Fitting a helical minibinder to a Lawsonia protein

How do you cover a surface that is oily in one spot and charged in the next? That is the problem posed by a putative protein synthesis inhibitor from Lawsonia intracellularis. Its strands and loops mix nonpolar side chains with acids and bases, and our 94-residue minibinder lays two helices across them. The structures and binding effects here may be plausible, but all are computed and none is measured.

Target sequence: MINAISAITPVRPIDPYPQNILTNECIYLCELPRDPSTNTIPETIEEQTQQVMKNIEASLAASGLGFHHVTKVSITLVNPSNYKLVKRIYDHFFLGYNPECRFHAASMLREHSQIEVEVVAVKTNDPM

Starting binder: GMSEEERERRREIIKKLFELLQKIVKKLKERNKGEEGKIEKIDEDVVEFLEEMIDFPPEMLFFLFFSLLKKFRKVGIMTEEEFEEFEKEIEELQ

This is the structural model for those sequences.
């Protein structure tokens, strides 16, 4: 007999951060650039940025949301010289939207990641 | 920026606060059921808290959380007794 509850709420075990909807109106996500198909982190910052943004997209979609619901983004880089490259890739995903975005630096990130991205998304956000 | 130790501590604080926040929000929405203005205020204040928290260091997170609870008390969403109970729970997390 299949457990119907597990079919309703697809679970994506990415890291120990709570990646849950905190109310029925908003969600907080923290994503690493781990490729879900290989469970590894790509080598280059370009690949990692693409992967972490895809991971965010997937997590938003699992909650019925999209990038247009995102109101705030925090991006942490190990190497600040990657700012322009990361921003260019990031902008491609948020084309047409302009959530508040802040960059931070860290000496290291989990699993030897070069980038980590946190987002807040709000279900009722309807950018004009 | 933050050291890895500070980032780890921040992640642990966030996990604890989110578990408590989910409990609080569920209780407050049930008690204020049918009062759409208060339900809407709960959601708005939680969103504001998340947006502030995302950029703050670990030592500020409990202060921000207390600020959220004080807002709930001020507008009558949370009772004084509930506030005192949750205040004690937060102090035990620190």
């Amino acid at each position: 007999m299949i457990n119907a509850i597990s079919a309703i709420t697809p679970v994506r075990p990415i890291d120990p951060y709570p990646q849950n909807i905190l109310t029925n109106e908003c969600i907080y996500l923290c994503e690493l650039p781990r490729d879900p198909s290989t469970n590894t982190i790509p080598e280059t910052i370009e690949e990692q940025t693409q992967q972490v943004m895809k991971n965010i997209e997937a997590s938003l979609a699992a909650s019925g949301l999209g990038f247009h619901h995102v109101t705030k983004v925090s991006i942490t880089l190990v190497n600040p010289s990657n700012y322009k490259l990361v921003k260019r890739i990031y902008d491609h995903f948020f084309l047409g939207y302009n959530p508040e975005c802040r960059f931070h630096a860290a000496s290291m990130l989990r699993e030897h990641s070069q980038i980590e991205v946190e987002v807040v998304a709000v279900k009722t956000n309807d950018p004009m | 920026g933050m050291s890895e130790e500070e980032r780890e501590r921040r992640r642990e604080i966030i996990k604890k606060l989110f578990e408590l926040l989910q409990k609080i929000v569920k209780k407050l929405k049930e008690r204020n059921k049918g009062e759409e203005g208060k339900i809407e205020k709960i959601d708005e204040d939680v969103v504001e808290f998340l947006e502030e928290m995302i950029d703050f260091p670990p030592e500020m997170l409990f202060f921000l959380f207390f600020s959220l609870l004080k807002k709930f008390r001020k507008v009558g969403i949370m009772t004084e007794e509930e506030f005192e109970e949750f205040e004690k729970e937060i102090e035990e997390l620190q």

Mutations are always in the binder, and each mutant is built on and compared with the best design so far.

1. Can I order E4→N + D55→T without worrying about losing binding? Result: No, predicted binding drops. Position 4, in the first helix, touches target M108 either way. In the second helix, D55 has a salt bridge to target K72 and a hydrogen bond to H104, whereas threonine only leans on R102. Losing those polar bonds may be the cost, so we keep the starting design.

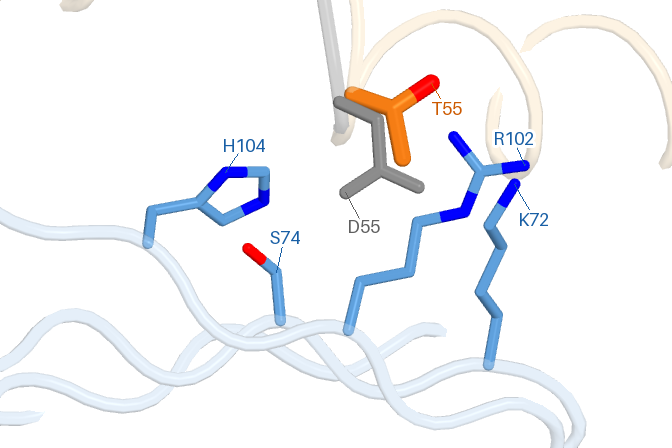
D55→T near target K72, R102 and H104, with the old side chain gray, the new one orange and target residues blue. Only one of the repeated predictions is pictured each time, with dashes for its possible hydrogen bonds; the description keeps to bonds found in a majority of the models.

2. If the design acquires E4→Y + K23→Q, which way does binding move? Result: Sharply upward, the prediction says. Tyrosine keeps the contact with target M108 and also reaches R110, and an aromatic ring suits both methionine and arginine's flat end. Position 23 has no lasting target contact before or after, so tyrosine is the likelier cause, though it is not tested alone. Both mutations carry forward.

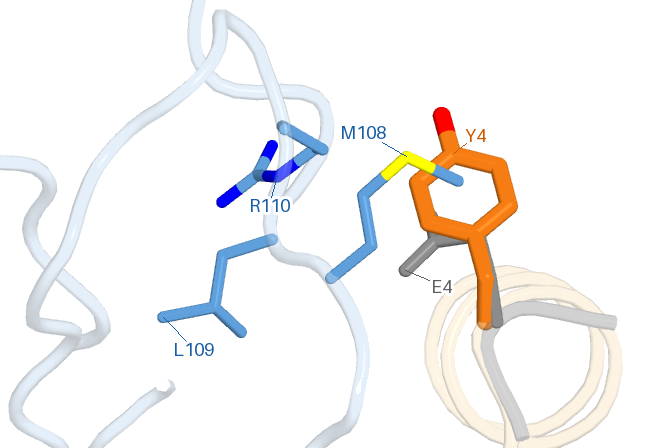
E4→Y beside target M108, L109 and R110.

3. Is the E8→Q + L50→N mutant a stronger or weaker binder? Result: Predicted to be much weaker, with no reliable placement on the target. E8 only grazes target R110, but L50 sits against L22, C26 and V120. A polar amide probably fits that oily patch poorly.

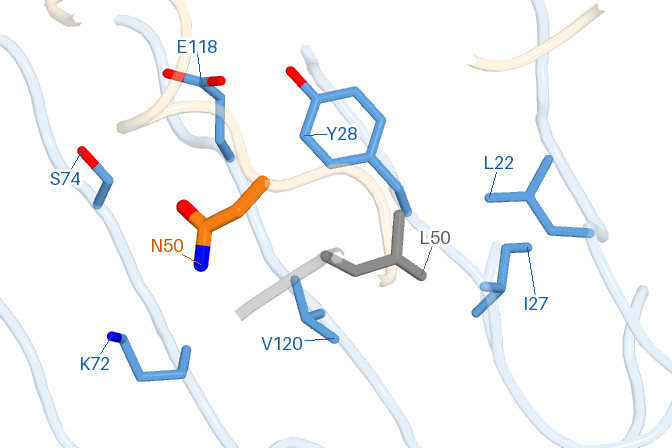
L50→N overlaid on the earlier pose, near target L22, Y28 and V120.

4. Is R11→K + L50→V enhancing, neutral or detrimental? Result: Neutral in the prediction, so neither is adopted. Like arginine, lysine lies against target Y17 near the positive R110, and it adds a backbone hydrogen bond to Y17 and a salt bridge to E116. Valine loses target L22 but holds C26 and V120. Both swaps preserve the original chemistry, which may explain the tolerance.

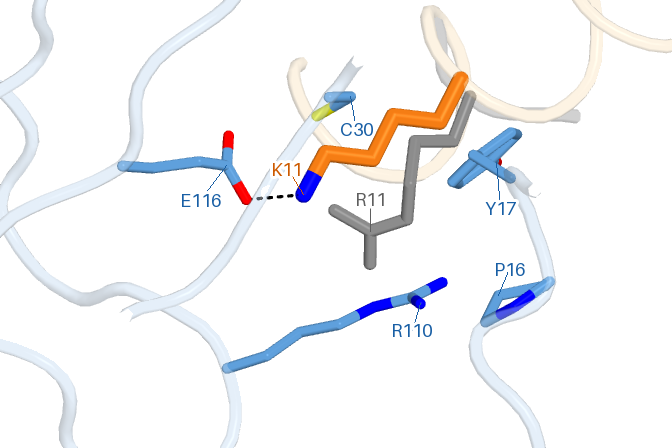
R11→K near target Y17, R110 and E116.

5. Does R11→S + V46→L strengthen the binder's hold? Result: No, modelled binding weakens. Serine still touches target Y17 and replaces a like-charge encounter with a hydrogen bond to R110, but binder Y4 loses its R110 contact. Leucine meets target T23 as valine does. Position 11 may need a longer, positive side chain, although either mutation could be responsible.

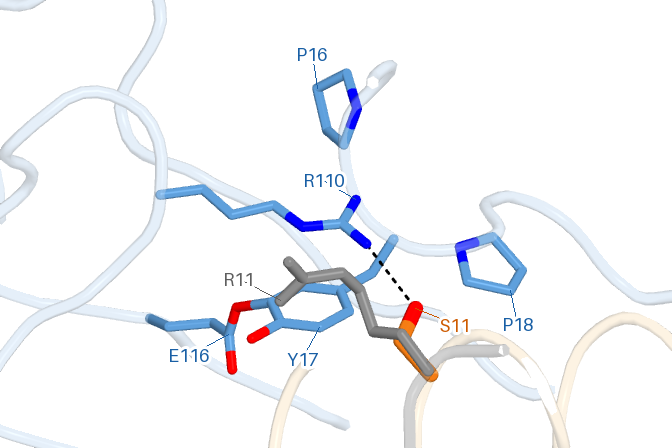
R11→S near target Y17, R110 and E116.

6. Can I order L21→F + V46→I without risking binding? Result: No, expect a large drop. Binder L21 brushes target L22, while phenylalanine finds no stable partner. Isoleucine only skims target T23 and C26, where valine rests on T23, and binder D55 loses its hydrogen bond to target H104. Extra bulk may disturb how the helices sit, but these small changes hardly explain so large a loss.

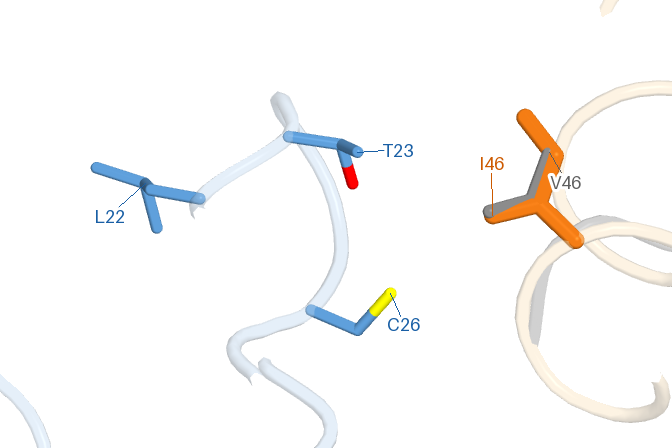
V46→I beside target L22, T23 and C26.

7. Suppose the design picks up M2→H + R11→I: where does binding go? Result: Downward in the model. In the binder's opening loop, histidine turns a glancing contact into backbone hydrogen bonds with target A105 and S107. Isoleucine keeps target Y17 but no longer reaches R110. The new bonds may not make up for losing arginine's length and charge.

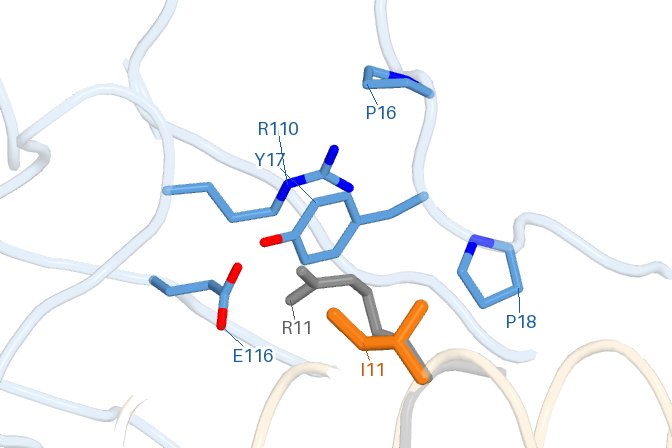
R11→I near target Y17, R110 and E116.

8. Does Q22→D + D55→L make a stronger or weaker binder? Result: Weaker, as computed. Aspartate loses the contact that Q22 makes with target L22. Leucine touches target R102 but cannot replace D55's salt bridges to K72 and R102 or its hydrogen bond to H104. As with threonine, an uncharged side chain seems ill suited to this basic cluster.

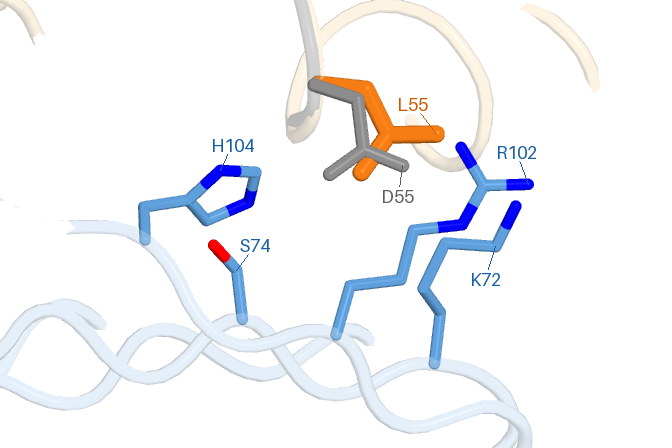
D55→L among target K72, R102 and H104.

9. How should we classify R11→K + E51→H: enhancing, neutral or detrimental? Result: Predicted neutral, and the best design so far stays. Lysine again touches target Y17 and pairs with E116. Histidine reproduces E51's hydrogen bonds to target T71 and K72 and its packing against K72 and V120. Position 51 therefore appears not to need a negative charge.

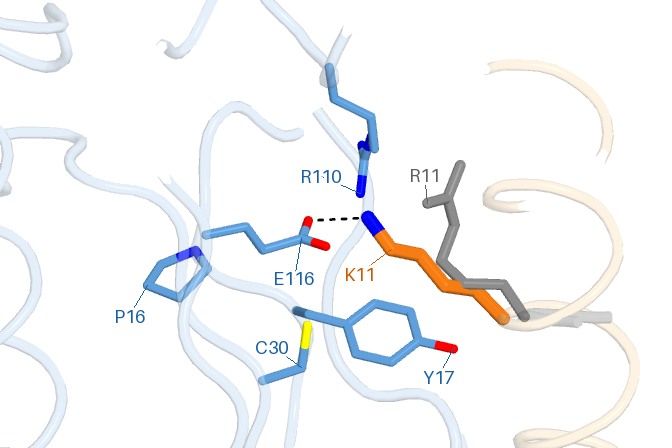
R11→K beside target Y17, R110 and E116.

10. Does R11→W + I54→K tighten the grip? Result: No, predicted binding falls steeply, and the complex cannot be modelled with confidence. I54 lies across the target's strands, touching K72, S74, E118, V119 and V120. Lysine would bring a charge into that snug spot, next to another lysine, while tryptophan replaces a flexible cation with a bulky ring. Either could be disruptive.

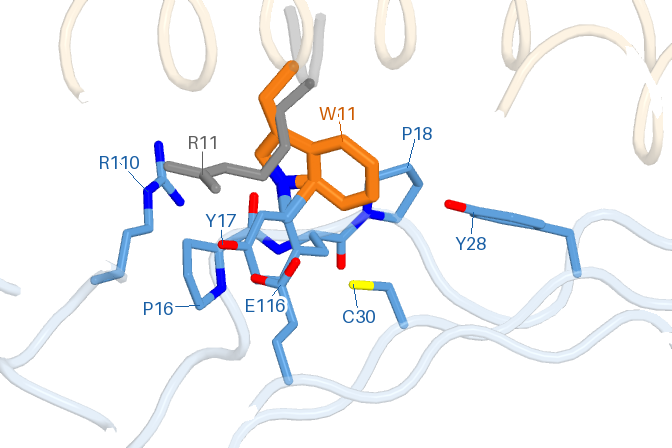
R11→W near target Y17, Y28, R110 and E116.

11. Is it safe for binding to order R10→E + D55→E? Result: No, the prediction is far worse and gives no dependable pose. R10 forms a salt bridge with target E118, so reversing its charge probably turns attraction into repulsion. Glutamate at 55 keeps the charge but reaches farther, in a cluster that includes the acidic target E100. Its share of the loss is unknown.

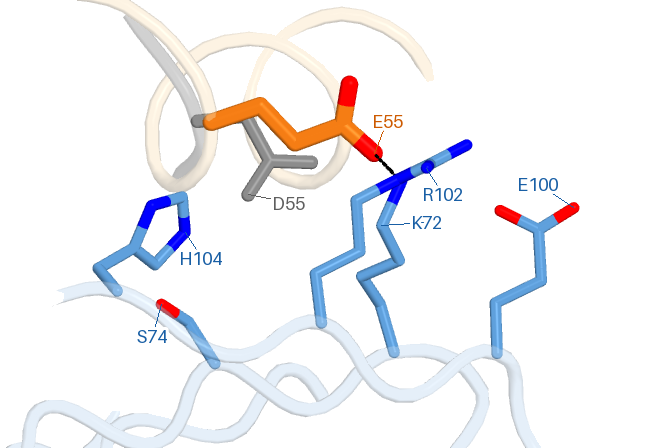
D55→E among target K72, E100, R102 and H104.

12. Give the design F18→N + Q22→E, and which way does binding head? Result: Far downward, by prediction, with the binder's position left uncertain. F18 rests against target L22 and Y28, and Q22 also touches L22. Putting a small amide and an acid there likely spoils the cover over those nonpolar surfaces.

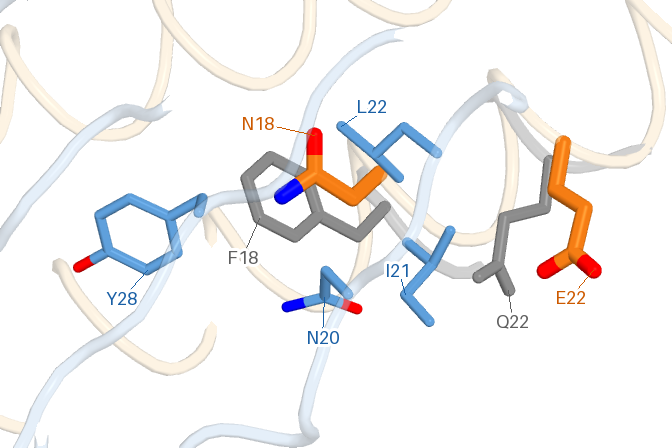
F18→N + Q22→E overlaid on the earlier pose, near target I21, L22 and Y28.

13. Is the M2→T + R11→V mutant stronger or weaker? Result: Much weaker in the model. Threonine, like histidine, gains backbone hydrogen bonds to target A105 and S107. Valine keeps Y17 but loses R110, and binder I54 slips off target V120. This adds to the suspicion that short, uncharged residues serve position 11 poorly.

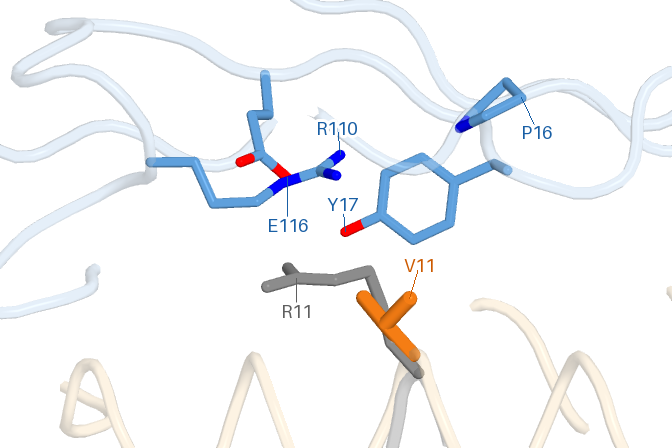
R11→V near target Y17, R110 and E116.

14. Would you call K29→M + V46→T enhancing, neutral or detrimental? Result: Strongly detrimental as predicted, with no trustworthy complex. K29 only fringes target T23 and N24, while V46 rests on T23. Threonine keeps valine's shape but swaps a methyl for a hydroxyl. With leucine and isoleucine also appearing in losing mutants, position 46 may be sensitive to both size and polarity.

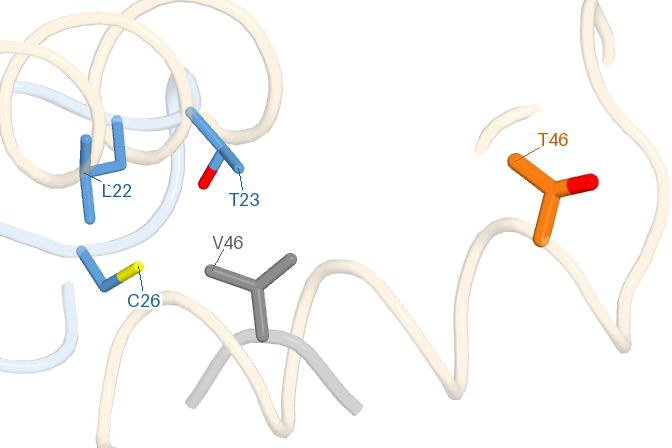
V46→T overlaid on the earlier pose, beside target L22, T23 and C26.

15. Does Y4→V + R10→L help the binder hold on? Result: No, expected binding is much weaker and the model settles on no clear pose. Valine lacks the ring that spans target M108 and R110, and leucine cannot form a salt bridge with E118. Both losses plausibly matter.

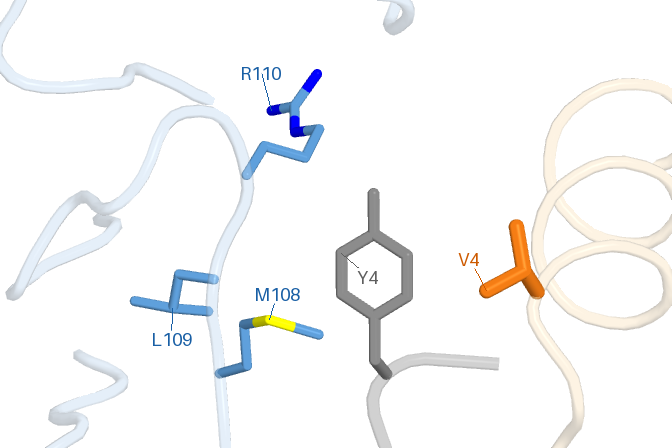
Y4→V overlaid on the earlier pose, beside target M108, L109 and R110.

16. Can I order F18→L + D43→S and count on keeping binding? Result: No, predicted binding plunges, and the pose is unreliable. Leucine offers target L22 and Y28 a smaller but still nonpolar surface. Serine removes D43's like-charge contact with target E25, which would ordinarily seem helpful. The earlier contacts do not explain this outcome.

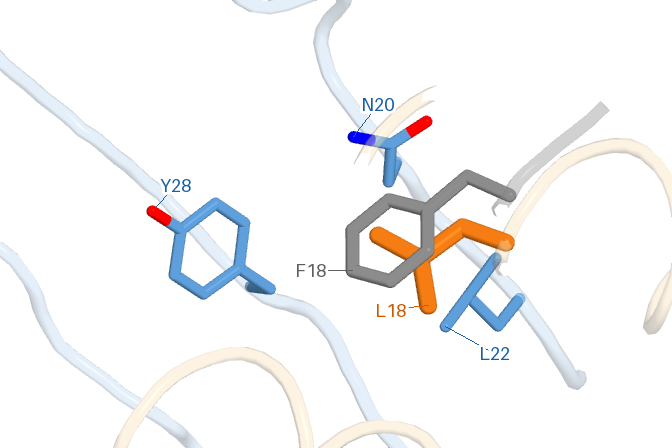
F18→L overlaid on the earlier pose, near target N20, L22 and Y28.

17. If the design instead acquires F18→L + K27→Y, which way does binding move? Result: Upward, the model says, and both mutations carry forward. Leucine gives up target L22 but keeps Y28, which binder I14 now touches too. Tyrosine reaches target M1, where K27 has no regular partner, and binder E85 hydrogen bonds to the M1 backbone. These additions may drive the gain. Leucine is evidently tolerated here, which casts suspicion on D43→S in the previous mutant.

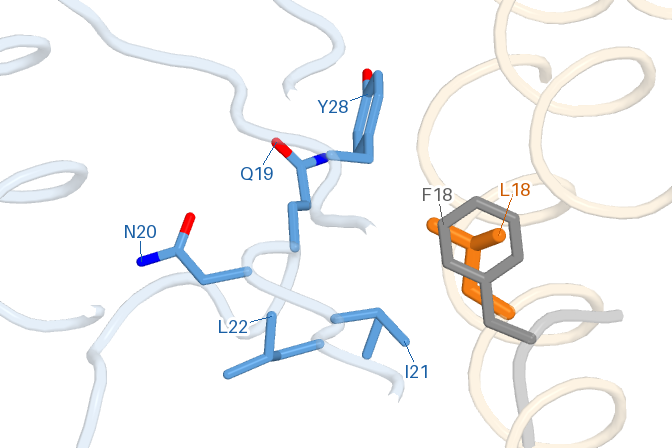
F18→L near target I21, L22 and Y28.

18. Is the R7→Y + I54→L mutant stronger or weaker than the best design so far? Result: Predicted stronger, so both mutations stay. Tyrosine leaves target T76, keeps L109, gains R110 and trades a salt bridge with E116 for a hydrogen bond. Leucine keeps target K72, S74 and E118, exchanging V119 for Y28 and V120. Binder E8 also gains a salt bridge to target R110. Better nonpolar fit and one less positive charge near R110 could both contribute.

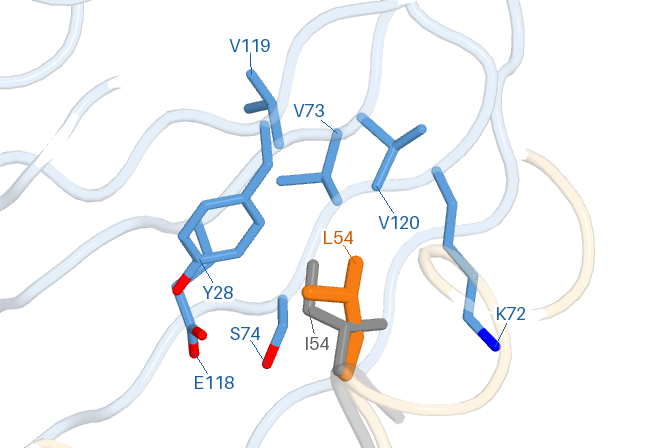
I54→L among target Y28, K72, S74, E118 and V120.

That mutant is the best overall. It carries E4→Y + R7→Y + F18→L + K23→Q + K27→Y + I54→L, has a confidently modelled interface and is predicted to bind far better than the start.

Final binder: GMSYEEYERRREIIKKLLELLQQIVKYLKERNKGEEGKIEKIDEDVVEFLEEMLDFPPEMLFFLFFSLLKKFRKVGIMTEEEFEEFEKEIEELQ

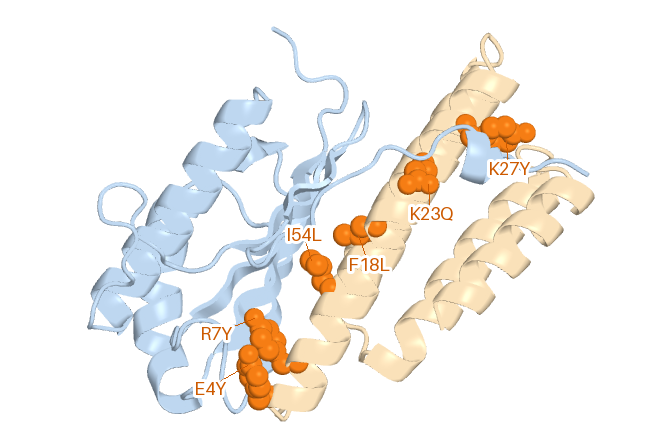
The final complex, with the target pale blue, the binder pale orange and side chains that differ from the start as orange spheres.

What does this target want? Since the mutations come in pairs, each preference is an inference. The predictions favor tyrosines at binder positions 4 and 7, against the target's M108–R110 loop. They favor nonpolar side chains at 18, 50 and 54, covering target Y28 and V120, with leucine at all three in the final design.

Around that core, they favor arginine at 10 facing target E118, arginine or lysine at 11, and aspartate at 55 facing target K72. Position 51 accepts glutamate or histidine, both of which hydrogen bond to target T71 and K72. The predictions argue against polar or charged residues in the core, uncharged ones at 10, 11 or 55, and acids at 10 or 22. Binder V46 and D43 are best left alone, even though D43 sits beside a like charge.